The target was an ELYS-like domain-containing protein from Cyanophyceae.

Target sequence: MRGIEGLIEQKEAELESSGIFDNTRRVYNKYVDLAVQGDIEALKRALFLWWFDFAEPSFLTGLHQLDGWEVLEQLEALASTNKLDKELKWMLPYYYSITDYYFDAVLENEGQALRKFLDENKNTSLPCKDLLSASLEGRGQMADYWLSILS

Starting binder sequence: MSELERRAEEYVDELKRLARENGDNPYVVHYARTLGNQFKRAKSDKAKKRILERLKTVVDILEEEYLEEQLLQ

This is the structural model for those sequences.
């Protein structure tokens, strides 16, 4: 008998047998390594992958169980020093507005500056696609998602 | 209320029904929330239509899964 958990397990097995499951985790871990070294583009891509893995139905994407703590630590450091850049200032509120409870669960009692930023900016508008399409080109799965959501 | 908004509400309501009829399944409750929220945040009809198609796909898959479960009981 299947159930939704069985659909998730079946999808994970498909991704594992094809190597996609391992590749996604490897790509994420590489972005996290680069982000910890200060690479802001890698931080944005890691943040997207961590968020997307939770936000999308698991029987479509598989649960990779990506660990978001280091990503959120880097974002906290940027928030606490007022160094969140223009893209993060609209990307973060968007992700938060979809899955605020996931950010809260991972942060628990930490991330005070990041939490303050998210709470104060939760209604931030998304930018116009026409202004961003060239800047998004060639930036992996993150860019594909944003091009699909932005008008 | 626009046609796209009405259709999205119908699919979200169907996911909520599927959750209630299947033990308040937490994955189904979660999918209703995340896809519904993405629909609300999308700014264009084109983006909303893409999310609506995703909602329909999820509903269709889950309805078929639960029908198969009923037939195999």
């Amino acid at each position: 008998m299947r159930g939704i958990e069985g659909l998730i397990e079946q999808k994970e097995a498909e991704l594992e047998s094809s190597g996609i499951f391992d590749n996604t985790r490897r790509v994420y871990n590489k972005y996290v390594d680069l982000a910890v070294q200060g690479d802001i583009e890698a931080l944005k891509r890691a943040l997207f992958l961590w968020w997307f893995d939770f936000a999308e139905p698991s029987f479509l994407t598989g649960l990779h169980q990506l660990d978001g703590w280091e990503v959120l630590e880097q974002l906290e450091a940027l928030a606490s020093t007022n160094k969140l850049d223009k893209e993060l200032k609209w990307m973060l509120p968007y992700y938060y507005s979809i899955t605020d409870y996931y950010f809260d669960a991972v942060l628990e009692n930490e991330g005070q500056a990041l939490r303050k930023f998210l709470d104060e900016n939760k209604n931030t508008s998304l930018p116009c696609k026409d202004l961003l399409s060239a800047s998004l080109e060639g930036r992996g799965q993150m860019a594909d998602y944003w091009l699909s959501i932005l008008s | 209320m626009s046609e796209l908004e009405r259709r999205a509400e119908e699919y979200v309501d169907e996911l909520k029904r599927l959750a209630r009829e299947n033990g308040d399944n937490p994955y189904v409750v979660h999918y209703a929330r995340t896809l519904g929220n993405q629909f609300k945040r999308a700014k264009s009809d084109k983006a909303k239509k893409r999310i609506l198609e995703r909602l329909k796909t999820v509903v269709d898959i889950l309805e078929e899964e639960y029908l198969e479960e009923q037939l195999l009981q």

All structures and effects described here were computed, and none was measured experimentally.

## Variant 1

Gln38Leu/Glu65Lys ranked far lower than the starting design, which remained the current lead. Binder Gln38, in helix 2, had rested on target Ile98 and hydrogen-bonded to Tyr145, while Glu65, in helix 3, lay against Leu7. Leucine cannot form that hydrogen bond, but the variant could not be placed reliably and neither swap was isolated.

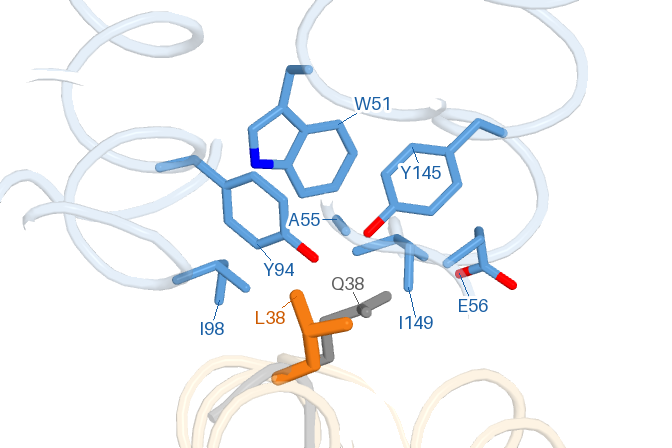
Gln38Leu is overlaid on the earlier pose near target Ile98 and Tyr145, with the old side chain gray, the new one orange and target residues blue. In every panel, a dashed line is a polar contact in that particular model; the text counts only contacts that most of the models share.

## Variant 2

Arg41Glu/Glu65Arg/Tyr66Phe was computed to be strongly unfavorable and yielded no credible complex. Binder Arg41 had lain across target Tyr94 and Ile98, hydrogen-bonding to Ser97 and the Thr124 backbone, whereas Tyr66 only grazed Ile4. Either charge reversal could have been responsible.

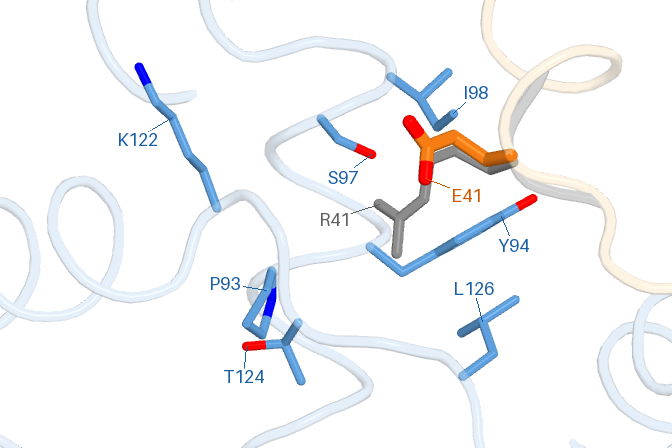
Arg41Glu is overlaid on the earlier pose beside target Tyr94, Ser97 and Ile98.

## Variant 3

With His30Phe/Tyr31Met/Ser44Gln, computed binding fell sharply and the pose became uncertain. Binder His30 had hydrogen-bonded to target Tyr101 and the Phe54 backbone, Tyr31 had covered Pro57, and loop residue Ser44 had brushed Ser151. The swaps removed a polar ring and an aromatic contact together, so their effects were inseparable.

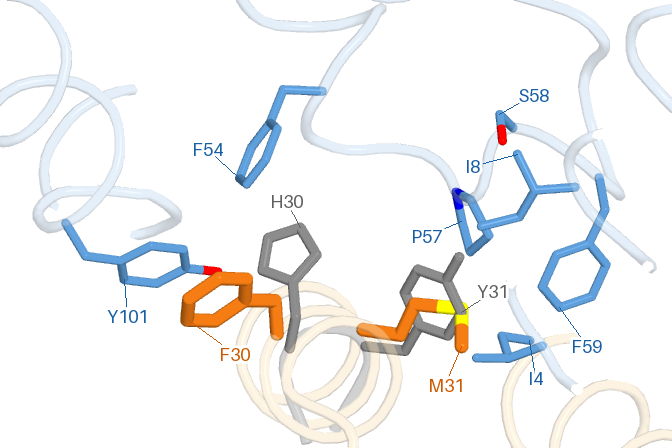
His30Phe and Tyr31Met are shown with target Phe54, Pro57 and Tyr101.

## Variant 4

Thr34Asn was superior by the score and became the current lead. In binder helix 2, threonine had hydrogen-bonded to the target Ala55 backbone. Asparagine still touched Ala55 but bonded to the Phe54 backbone and Tyr101, probably because its amide reaches farther and can both donate and accept. Binder His30 gave up its own bond to Phe54, while Tyr31 and Leu62 gained contact with target Ile8, and Val58 with Pro57.

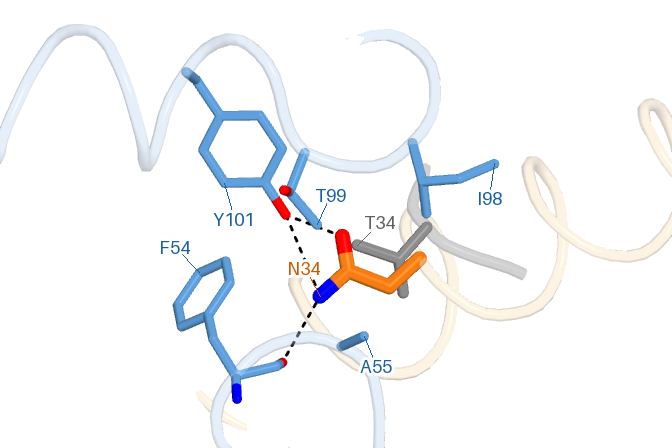
Thr34Asn is shown with target Phe54, Ala55 and Tyr101.

## Variant 5

Tyr31Leu/Arg41Leu/Arg54Met ranked far below the current lead, with no dependable pose. The swaps removed the binder ring lying on target Ile8, Pro57 and Phe59, the hydrogen-bond donor to Ser97, and the Arg54 salt bridge to Glu56. Methionine might preserve packing on Leu60, but it cannot pair with a carboxylate.

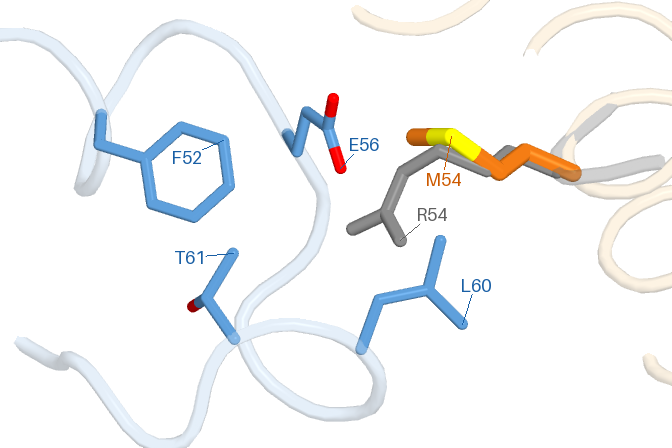
Arg54Met is overlaid on the earlier pose near target Glu56 and Leu60.

## Variant 6

Arg50Ile/Glu69Gln was greatly inferior by the score, and its placement was unresolved. Binder Arg50, in helix 3, had hydrogen-bonded to target Ser151 and the Ser148 backbone, which an isoleucine side chain cannot do. Glu69 had only skirted Arg2 and Gly3.

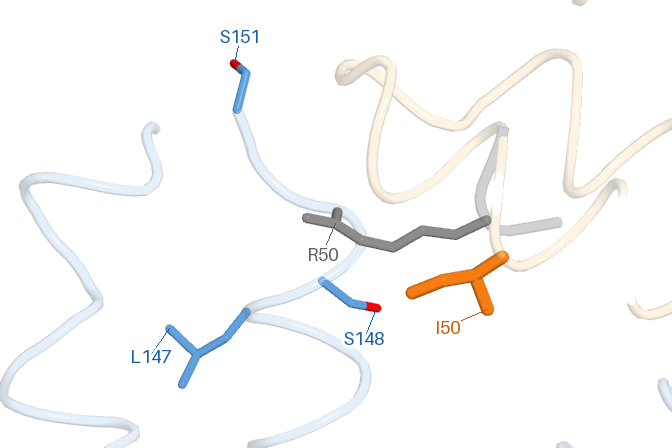
Arg50Ile is shown with target Ser148 and Ser151.

## Variant 7

Arg33Tyr left computed binding about level and was not retained. The binder's salt bridge to target Asp100 became a hydrogen bond, and packing on Tyr101 persisted. A large neutral donor apparently served as well as a positive charge.

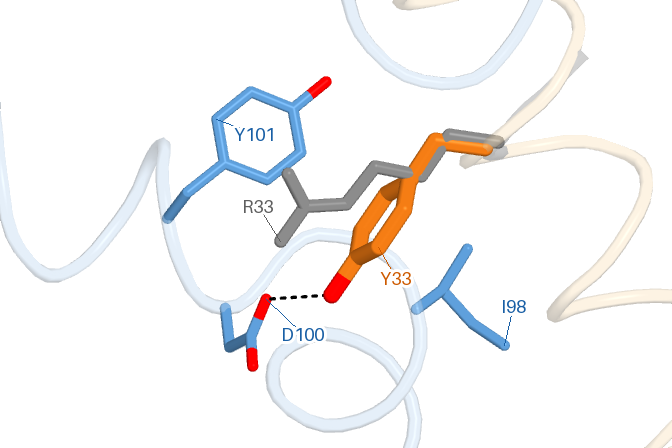
Arg33Tyr is shown with target Asp100 and Tyr101.

## Variant 8

Glu69Gln alone ranked alongside the current lead and was not carried forward. The binder glutamine settled against target Leu7 without evident benefit. This neutrality pointed to Arg50Ile as the likely source of the loss in variant 6.

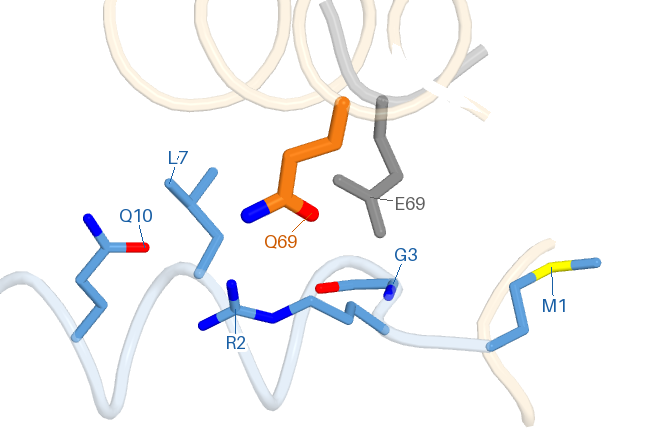
Glu69Gln is shown with target Arg2, Gly3 and Leu7.

## Variant 9

Glu65Ala was computed to be roughly neutral, so the current lead stood. Alanine maintained the binder's contact with target Leu7, and Glu69 came to rest on Gly3. The carboxylate at position 65 therefore seemed dispensable.

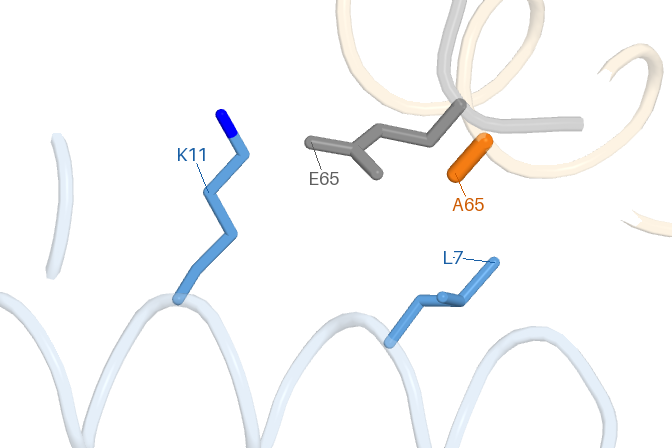
Glu65Ala is shown with target Leu7 and Lys11.

## Variant 10

Computed binding dropped steeply with Arg41Leu/Ile51Leu, and no trustworthy pose emerged. Binder position 41 could no longer hydrogen-bond to target Ser97, and position 51, which had rested on Ile149, changed its branching. Either swap, or their combination, might have disturbed the fit.

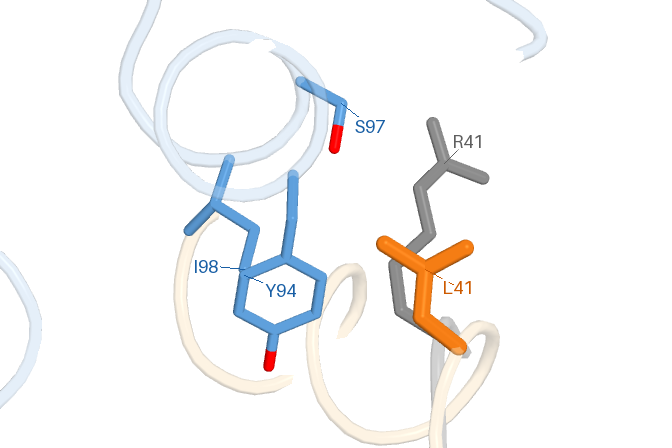
Arg41Leu is shown with target Tyr94, Ser97 and Ile98.

## Variant 11

Arg33Met/Ile51Val ranked much lower. Binder Met33 held neither target Asp100 nor Tyr101, and the shorter Val51 scarcely reached Ile149. Binder Arg41 also left Ile98, and Leu62 left Ile8, suggesting a general loosening of the interface.

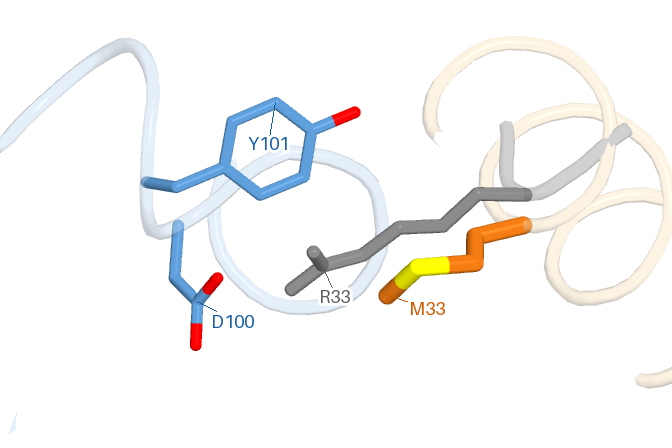
Arg33Met is shown with target Asp100 and Tyr101.

## Variant 12

Arg33Asp/Lys43Asp/Leu62Met was computed to be highly unfavorable. Binder Asp33 made no stable contact, plausibly repelled by target Asp100. In the binder loop, Lys43 had hydrogen-bonded to the Leu126 backbone, but aspartate merely brushed that residue. Met62 kept target Ile4 and exchanged Ile8 for Phe59, while binder Tyr31 lost Phe59 and Val58 lost Leu60.

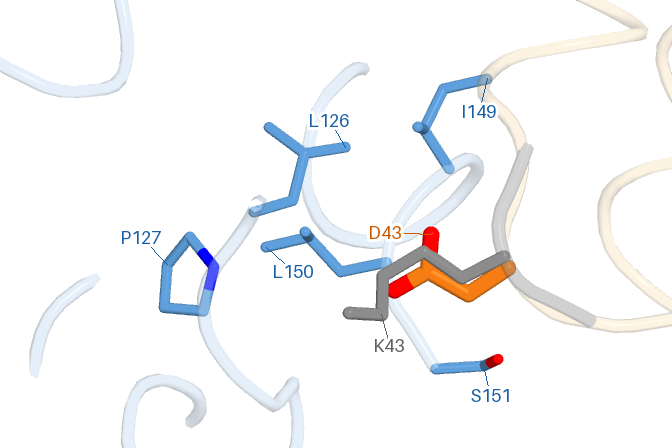
Lys43Asp is shown with target Leu126, Ile149 and Ser151.

## Variant 13

Asn37Trp/Lys43Glu was far inferior by the score. Binder Trp37 still lay on target Ile98 but lacked asparagine's hydrogen bond to its backbone. Glu43 likewise lost the bond to Leu126, and binder His30 left Tyr101. Added bulk apparently did not compensate for the missing backbone bonds.

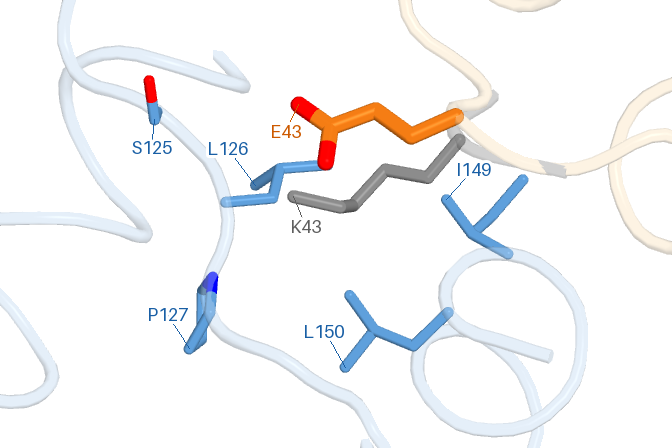
Lys43Glu is shown with target Leu126 and Pro127.

## Variant 14

His30Asn/Leu62Tyr raised computed binding and became the current lead. Binder Asn30 kept target Tyr101 but released Phe54, and Tyr62 kept Ile8 but released Ile4. Binder Tyr31 moved from Ile8 and Phe59 toward Ala55 and Glu56, while Asn34 gained a hydrogen bond to the Ala55 backbone. The benefit may have come from this reseating of helix 2, although neither swap was tested alone.

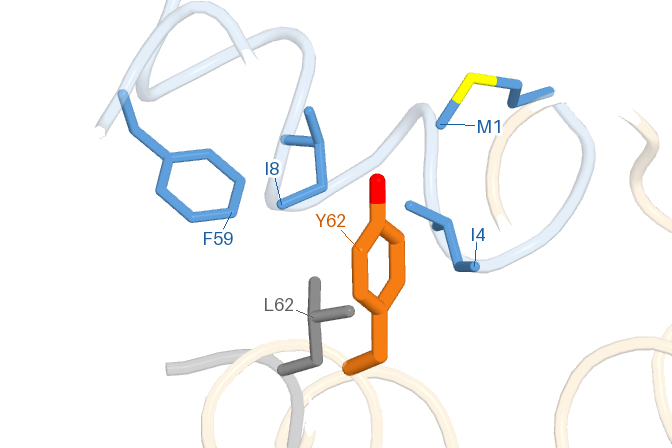
Leu62Tyr is shown with target Ile4, Ile8 and Phe59.

## Variant 15

Asn22Leu/Leu35Phe/Arg41Leu ranked higher and was adopted as the current lead. Binder Leu41 gave up arginine's hydrogen bonds but packed on both target Tyr94 and Ile98, a suitably nonpolar surface. Phe35 touched Glu56 as leucine had, and position 22, in helix 1, stayed clear of the target. Binder Val58 also gained contact with Leu60. Since Arg41Leu had appeared in variants 5 and 10, its effect probably depended on the accompanying swaps or the background.

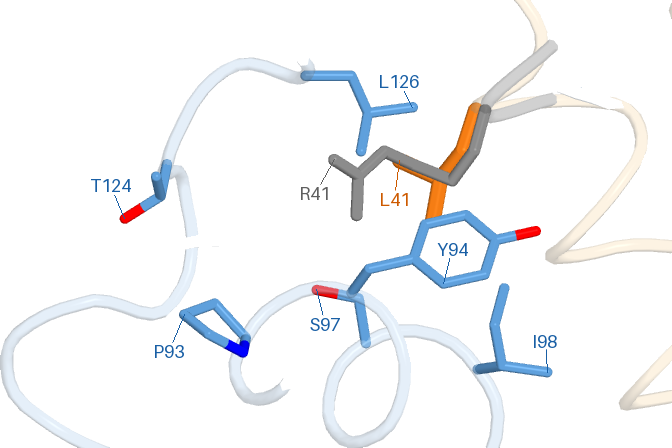
Arg41Leu is shown with target Tyr94, Ser97, Ile98 and Thr124.

## Variant 16

Asn30Tyr/Glu65Val made little difference to the score and was set aside. Binder Tyr30 contacted target Phe54 as well as Tyr101. Val65 packed on Leu7 and Ile8, where glutamate had by then been hydrogen-bonding to the backbone. New packing may have offset the lost bonds.

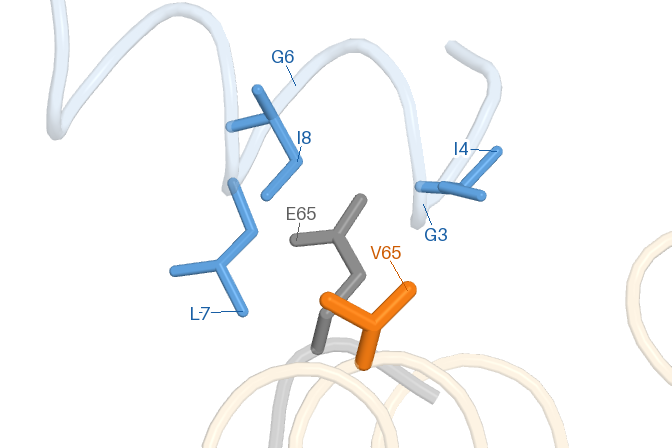
Glu65Val is shown with target Gly6, Leu7 and Ile8.

## Variant 17

Ala47Ile/Val58Thr/Leu72Asn sent computed binding far down and left the pose undetermined. Binder Ala47 had sat against target Ile149, where isoleucine might crowd the contact. Thr58 introduced a hydroxyl where valine had met the nonpolar Pro57 and Leu60. Leu72 had hardly reached Ile4, making its swap a less likely cause.

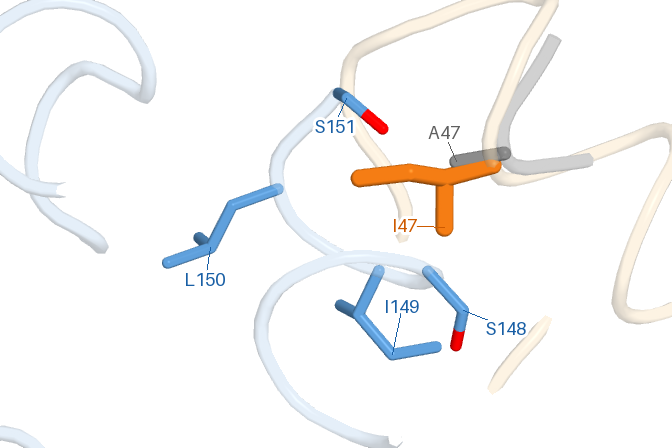
Ala47Ile is overlaid on the earlier pose near target Ser148 and Ile149.

## Variant 18

Val58Tyr/Gln73Arg ranked lower than the current lead. Binder position 73 made no lasting contact in either form. Tyr58 kept target Pro57 and reached Ile8 and Phe59 but abandoned Leu60, as did binder Arg54. Binder Tyr62 lost Phe59, and Glu65 lost its bond to the Leu7 backbone. Despite some new contacts elsewhere, the ring seemed to displace its neighbors.

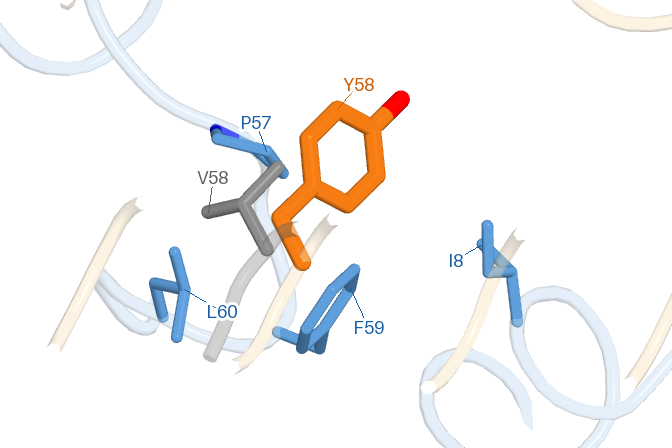
Val58Tyr is shown with target Ile8, Pro57, Phe59 and Leu60.

## Variant 19

Arg54Gln/Glu65Asn/Glu68Val was computed to be very unfavorable. The binder shifted, and none of the new residues held the target. Gone were the Arg54 salt bridge to target Glu56, the Glu65 bonds to the Leu7 and Ile8 backbone, and the Arg50 bond to Ser148. Because position 65 had tolerated other swaps and Glu68 was peripheral, the lost salt bridge was the likeliest cause.

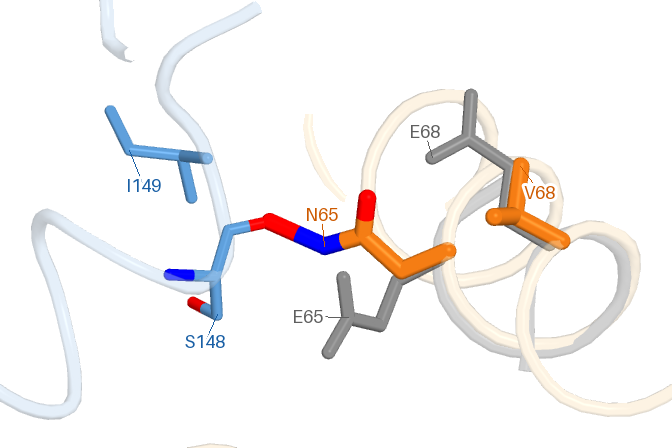
Glu65Asn and Glu68Val are shown with target Ser148 and Ile149, with the old binder overlaid on the new pose.

## The resulting design

Variant 15 was the best overall, ranking far above the start with a confidently predicted interface. It carried Asn22Leu/His30Asn/Thr34Asn/Leu35Phe/Arg41Leu/Leu62Tyr.

Final binder sequence: MSELERRAEEYVDELKRLARELGDNPYVVNYARNFGNQFKLAKSDKAKKRILERLKTVVDIYEEEYLEEQLLQ

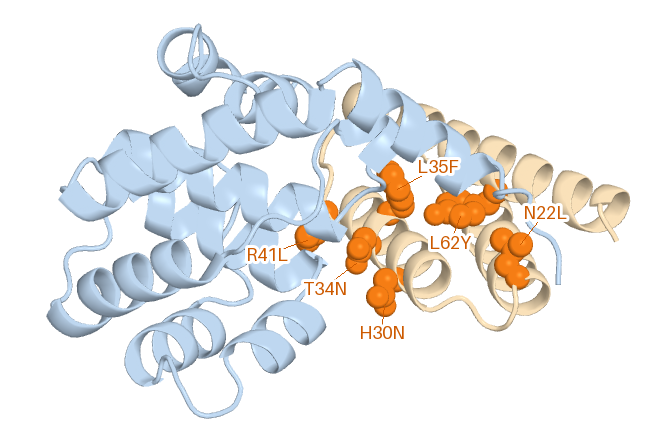
The final complex is shown with the target pale blue, the binder pale orange and side chains differing from the start as orange spheres.

## What the predictions favored

Along binder helix 2, the predictions favored amides that hydrogen-bond to the target: Asn34 to Tyr101 and the Ala55 backbone, Asn37 to the Ile98 backbone, and Gln38 to Glu56 and Tyr145. Only Thr34Asn was shown to help in isolation. Tyr31 covered target Pro57, position 33 accepted a large donor near Asp100 and Tyr101, and leucine at 41 could suit Tyr94 and Ile98.

Along helix 3, they favored Arg50 against target Ser148 and Ser151, and Arg54 against Glu56. Nonpolar contacts came from a small Ala47 and a full-sized Ile51 on target Ile149, a compact Val58 on Pro57 and Leu60, and Ile61 and Tyr62 around Phe59. Binder positions 65 and 69 were more permissive.

Changes to avoid, inferred mostly from combined swaps, were removing either of those arginines, placing acids at binder positions 33, 41 or 43, reshaping the side chains facing target Ile149, and making position 58 bulky or polar.